Mutating a minibinder against the BTB domain of KBTBD8

Our target was the BTB domain of human Kelch repeat and BTB domain-containing protein 8.

Here is the target sequence: TDIVVEVDHGKTFSCHRNVLAAISPYFRSMFTSGLTESTQKEVRIVGVEAESMDLVLNYAYTSRVILTE

And here is the starting minibinder: MSKKEKLLKRADEKFELILKIAKENFSDPELSEKIAEKGYKILKKVIEENGGSPIKAFEKLKEFDIEVAKEYPSSEIPQFNAQLFINFMSVFNN

A model of the two together, with the target as the first chain:
Amino acid sequence: TDIVVEVDHGKTFSCHRNVLAAISPYFRSMFTSGLTESTQKEVRIVGVEAESMDLVLNYAYTSRVILTE
Amino acid sequence: MSKKEKLLKRADEKFELILKIAKENFSDPELSEKIAEKGYKILKKVIEENGGSPIKAFEKLKEFDIEVAKEYPSSEIPQFNAQLFINFMSVFNN
């Protein structure tokens, strides 16, 4: 893992930037912009519950594995 | 209540949450609400046509997020789309 995502209530997830970029253009833009944000080792997203984020990450990792096969 | 009807009800509930987020957390709430409405229609179509497939919803909502980011590249809109995407996907949480 190379980044930590914090969601509501201080819950965190250790992730990979390329997986987050695959989930959302927000992360893709953040990591490719050349701004200070592109080098951050943690990122916070508001309005998201831990259970919701966990479900999305599971799909993102599964879909990524399926696509690379 | 059928599985489809339960998923549609959850979609309505998440849409209300997303509208509240748009109104309270972003400088362009009218645009954010329009984007939320489009995403909501996509989610409902997946539920109605694909039997509530989470993988299909993931694909369609991700395509939508990419399109919106190209049209509105500001950091506020992609941030809102990330919240929208995650909350709409939670409809399939069991």

All the structures and binding effects that follow are model predictions, and experiments might show something different.

We began with Q79L/A82P/Q83F, in the binder's fourth helix. From what the model said, these mutations likely diminished binding. Gln79 and Ala82 had rested against target Tyr26, while Gln83 had hydrogen-bonded to the backbone of target Val46. The variant could not be placed reliably. Proline may have disrupted the helix, though it was not tested alone. The starting design remained our baseline, the design to beat.

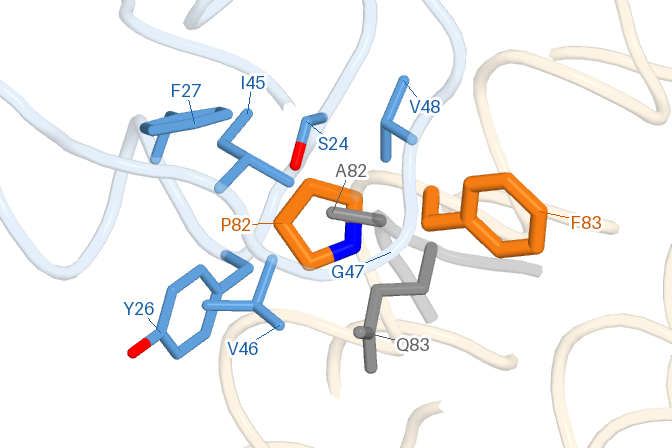
Q83F and A82P near target Tyr26, Phe27, Ile45 and Val46, with old side chains in gray, new ones in orange and target residues in blue. Throughout, dashed lines are the polar contacts of just the one model drawn; the text counts only contacts that most of the models share.

We next examined F58I/A82T/N93M, and predicted binding was level with the baseline. Thr82 added a hydrogen bond to target Ser24, and Met93, in the binder's tail, reached target Val56 and Tyr59. But the smaller Ile58, in helix three, lost target Ala60, and the binder shifted. Gains and losses may have cancelled, and we kept none of the three.

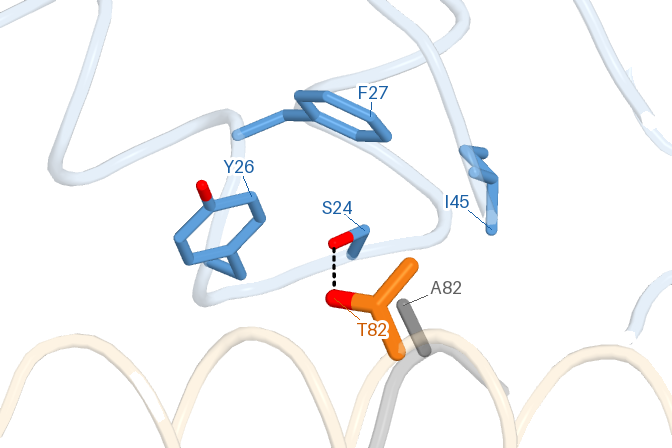
A82T beside target Ser24, Tyr26, Phe27 and Ile45.

With D65Q, the predicted interface was better than the baseline's. Asp65, in helix three, had simply leaned on target Pro25. Glutamine kept that contact and added hydrogen bonds to target Ser24 and the backbone of Ile23. Its amide can donate hydrogen bonds where a carboxylate cannot, although merely removing the negative charge could also explain the gain. We carried D65Q forward.

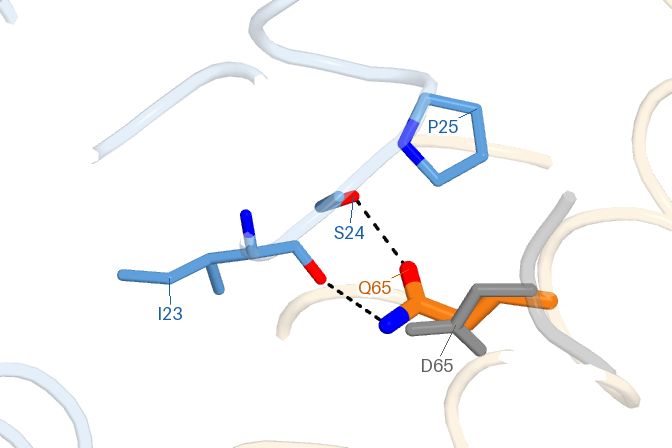
D65Q beside target Ile23, Ser24 and Pro25.

According to the model, K62L likely weakened binding severely. Lys62, also in helix three, had touched target Ala22 and hydrogen-bonded to its backbone. Leucine offers neither a charge nor a side-chain donor, and no dependable binding arrangement emerged. That suggested a preference for a long polar side chain here, and the lysine stayed.

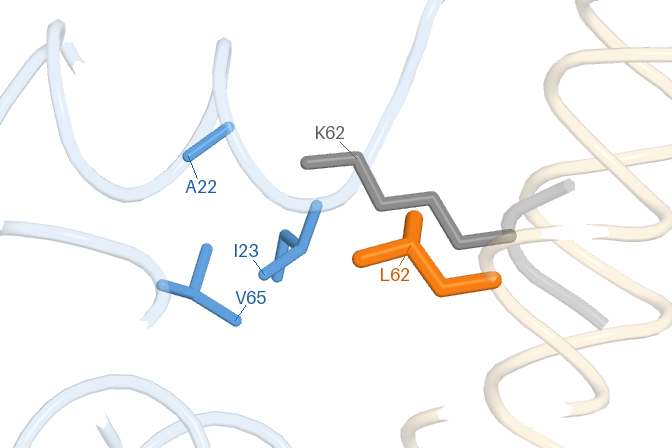
K62L with target Ala22, Ile23 and Val65.

For K6N/E59M/K62W, the computed result was a large loss against the baseline. Again the model could not settle where the binder sat. Lys6 in helix one and Glu59 in helix three had made no lasting target contact, so the previous step made the loss of Lys62 the likeliest cause. We discarded the set.

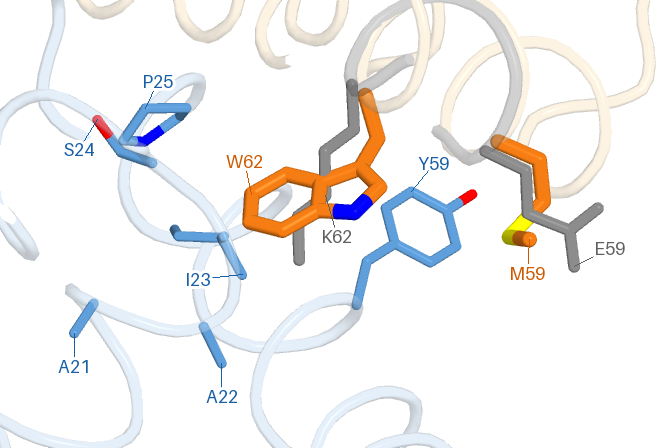
K62W and E59M near target Ala22, Ile23 and Tyr59.

The modelled interface for Q83M/F85M improved on the baseline. In helix four, Met83 gave up glutamine's hydrogen bond to target Val46 and lay against Ile45, Gly47 and Val48, a largely nonpolar patch that plausibly suited it. Met85 only grazed target Ile23, where phenylalanine had contacted both Ile23 and Val56. We could not divide the credit, and both mutations joined the baseline.

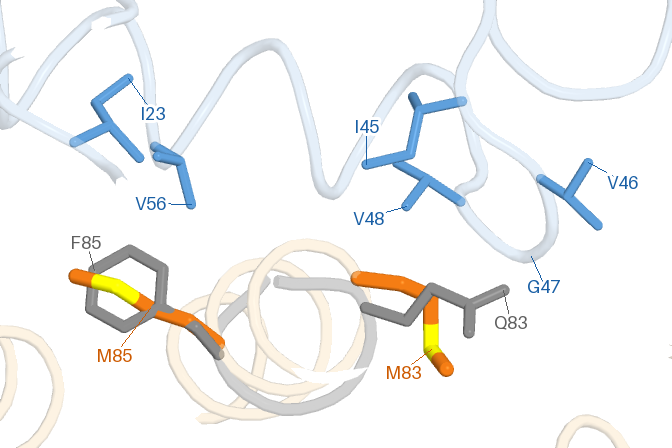
Q83M and F85M among target Ile23, Ile45, Gly47, Val48 and Val56.

By the model's account, K14Q/F58W/M89Y likely left binding unchanged. Trp58 extended beyond target Ile23 to Val56 and Tyr59, and Tyr89, in helix four, added target Leu55. Gln14, in helix one, made no lasting contact. Meanwhile binder Pro54, Lys62 and Ala69 each lost some packing, so the bigger rings may only have redistributed contact. The baseline stood.

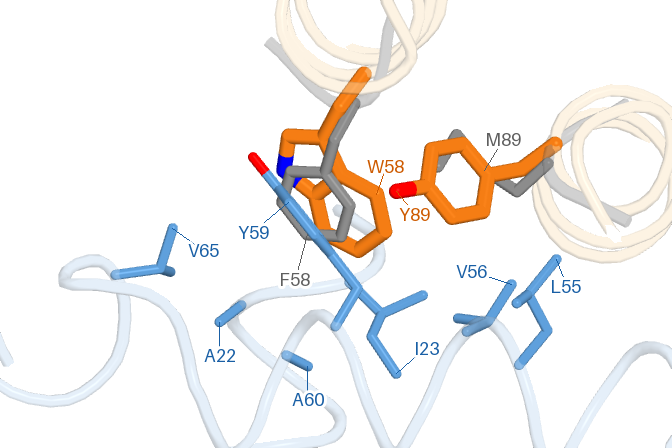
F58W and M89Y near target Ile23, Leu55, Val56 and Tyr59.

Then we examined S90G, and the prediction was a gain over the baseline. Ser90, late in helix four, had hydrogen-bonded to target Ser52, which glycine only brushed. However, target Glu49 now formed a salt bridge with binder Lys14, touched binder Leu17 and made a backbone hydrogen bond with binder Asn87. Removing a side chain may have let the neighboring surfaces fit together better. Gly90 was kept.

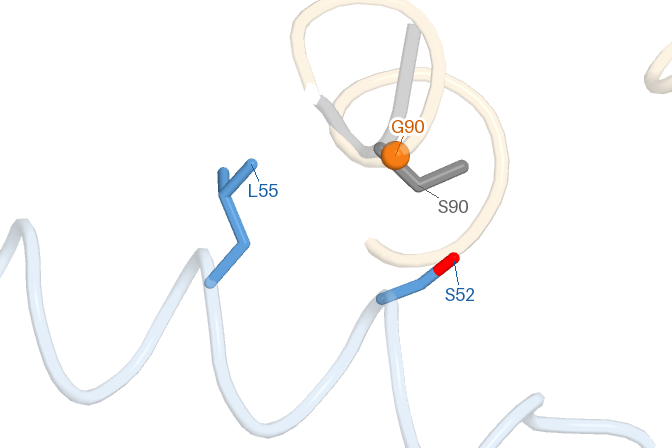
S90G beside target Ser52 and Leu55.

For K14R/P78D/A82L, the computed interface surpassed the baseline's. Arg14 kept the salt bridge to target Glu49 and added a hydrogen bond to Ser52. Asp78, early in helix four, touched target Pro25 as well as Tyr26. Where Ala82 had met target Tyr26, leucine reached Ser24, Phe27 and Ile45, plausibly filling hydrophobic space that alanine could not. All three went forward. Notice that binder Lys62 lost its hydrogen bond to target Ala22 here, so that bond alone did not explain the lysine's earlier importance.

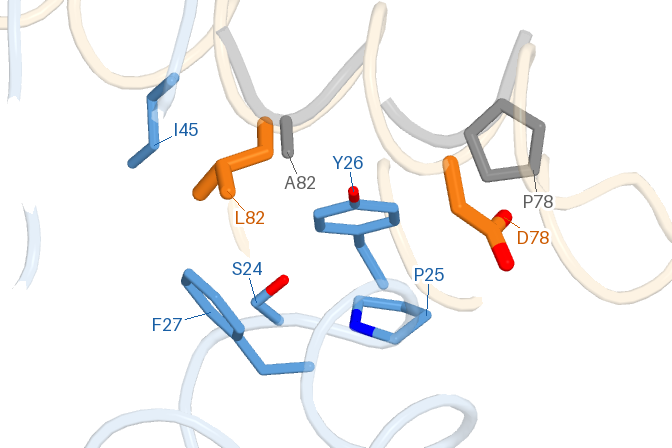
A82L and P78D with target Ser24, Pro25, Tyr26, Phe27 and Ile45.

From what the model said, D78F/Q79L likely had little effect on binding. Phe78 kept target Pro25 and Tyr26 and added Ser29, while Leu79 stayed against target Tyr26 without glutamine's hydrogen bond. Extra hydrophobic surface at this end of helix four apparently bought nothing overall, and we left it out.

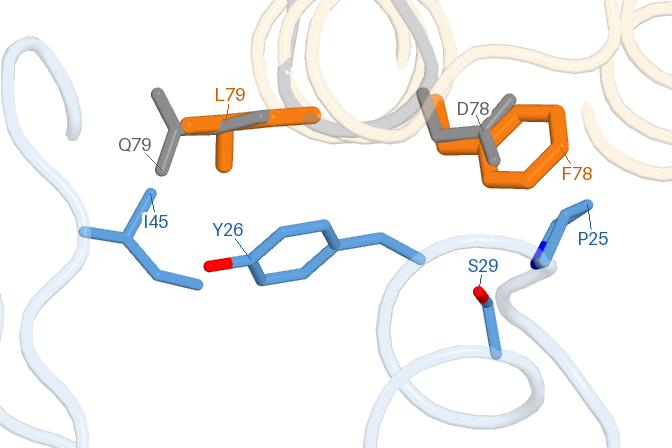
D78F and Q79L near target Pro25, Tyr26 and Ser29.

The next step was Q65D/L82A/M85F, and predicted binding fell below the baseline. Each mutation restored a starting residue. Asp65 lost the hydrogen bond to target Ile23, and Ala82 retreated from target Ser24, Phe27 and Ile45 to Tyr26. Binder position 85 only skimmed the target either way, which pointed toward the other two without separating them. We kept the baseline.

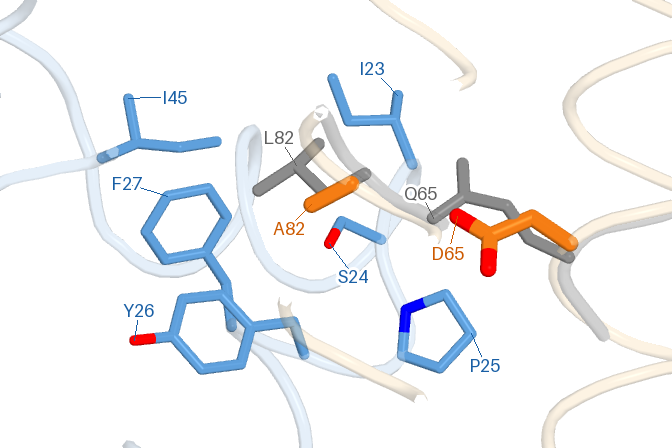
L82A and Q65D with target Ile23, Ser24, Tyr26, Phe27 and Ile45.

The predicted interface for I66D was about equal to the baseline's. Ile66, in helix three, had hardly reached target Pro25, whereas aspartate formed a salt bridge with target Arg28. Charges at the edge of an interface often gain little by trading water for each other, which may have applied here. The mutation was not retained.

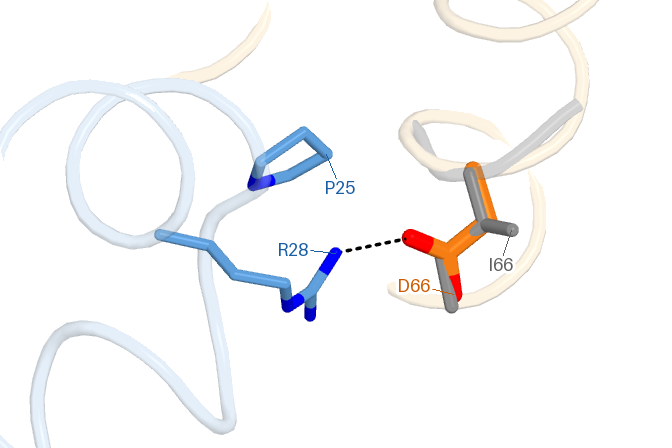
I66D beside target Pro25 and Arg28.

The model indicated that Q79E likely made no real difference to binding. Glutamate still lay against target Tyr26 but lost glutamine's hydrogen bond to it. Together with the earlier leucine variant, this suggested that the bond was dispensable. Gln79 stayed.

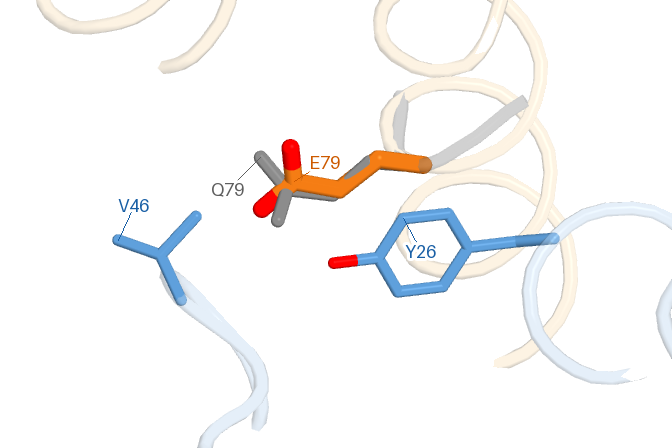
Q79E near target Tyr26 and Val46.

When we examined R14Y/L82K/M89V, the prediction was a steep drop from the baseline. There was no trustworthy complex to inspect. Tyrosine could not reproduce Arg14's salt bridge to target Glu49, lysine put a charge where Leu82 had met target Phe27 and Ile45, and valine had less reach than Met89 toward target Val56 and Tyr59. Any of these could have contributed, and all were dropped.

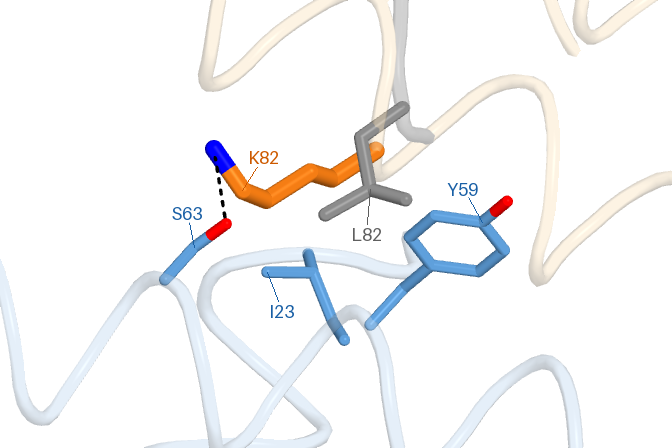
L82K, with the old binder laid onto the new pose, near target Ile23, Tyr59 and Ser63.

With Q65V, the modelled interface roughly matched the baseline's. Valine lost the hydrogen bond to target Ile23 and made only glancing contact with Pro25, which binder Ile66 now leaned on. So the earlier gain from D65Q may have owed more to removing aspartate than to adding hydrogen bonds. We stayed with Gln65.

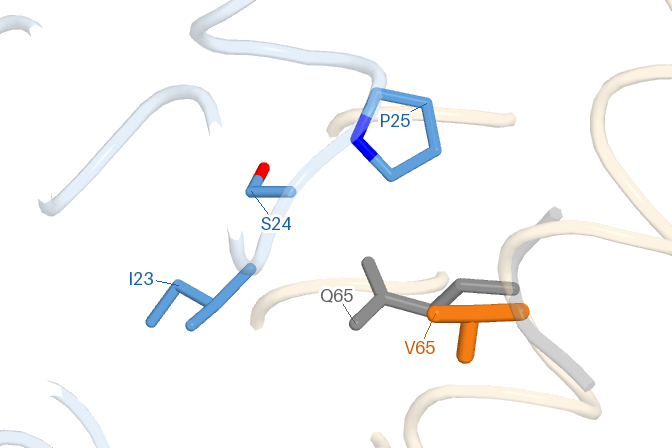
Q65V beside target Ile23, Ser24 and Pro25.

As the model had it, M83V likely neither helped nor hurt binding. The shorter valine lost target Gly47 but held on to Val48, suggesting that a modest nonpolar side chain was enough at this spot on helix four. Met83 remained in the baseline.

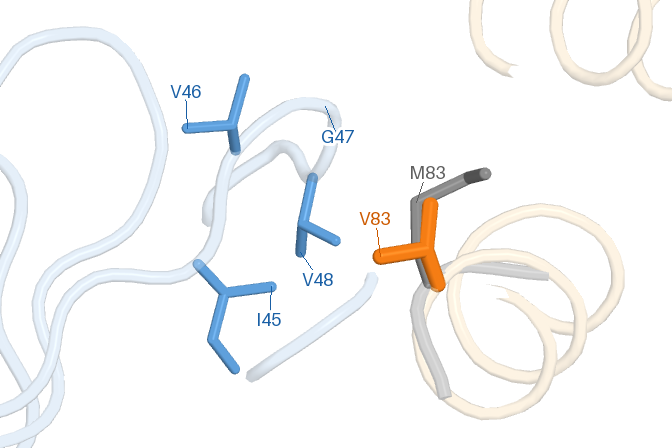
M83V alongside target Ile45, Val46, Gly47 and Val48.

For R14K, the computed result was parity with the baseline. Lysine only grazed target Glu49 and Ser52, where arginine had made a salt bridge and a hydrogen bond. This reversal implied that the gain from K14R/P78D/A82L came mainly from one or both of the other mutations. Arg14 was left in place.

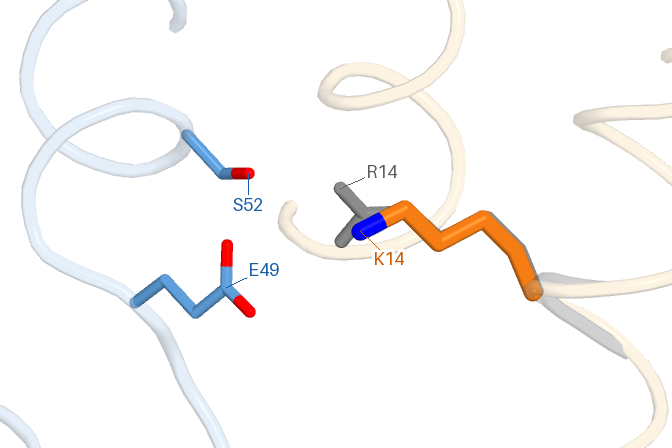
R14K beside target Glu49 and Ser52.

The best design overall therefore carried K14R/D65Q/P78D/A82L/Q83M/F85M/S90G, and its predicted binding was far better than that of the start.

Here is its sequence: MSKKEKLLKRADERFELILKIAKENFSDPELSEKIAEKGYKILKKVIEENGGSPIKAFEKLKEFQIEVAKEYPSSEIDQFNLMLMINFMGVFNN

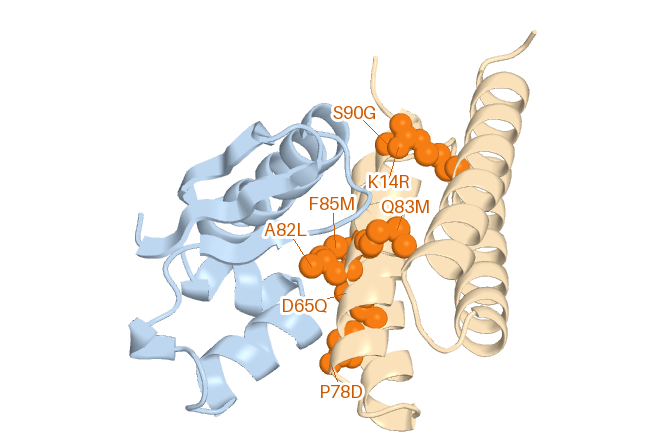
The whole final complex, with the target in pale blue, the binder in pale orange and side chains that differ from the start as orange spheres.

So what did this target want from a binder? The predictions favored a nonpolar face on helices three and four. Binder Leu82 met target Phe27 and Ile45, and methionine or valine at binder position 83 covered target Val48. Binder Phe58, Ile86 and Met89 lay along the target helix bearing Val56 and Tyr59, although Ile86 was never varied. Around that face, the predictions favored lysine at binder position 62, a neutral glutamine or valine at 65, and glycine at 90. They were tolerant at 14, 66, 78 and 79, where changes in salt bridges, hydrogen bonds or bulk made little difference.

They argued against leucine at binder position 62 and aspartate at 65. Less certainly, since these came with other mutations, they also argued against tryptophan at 62 and against proline, lysine or a return to alanine at 82.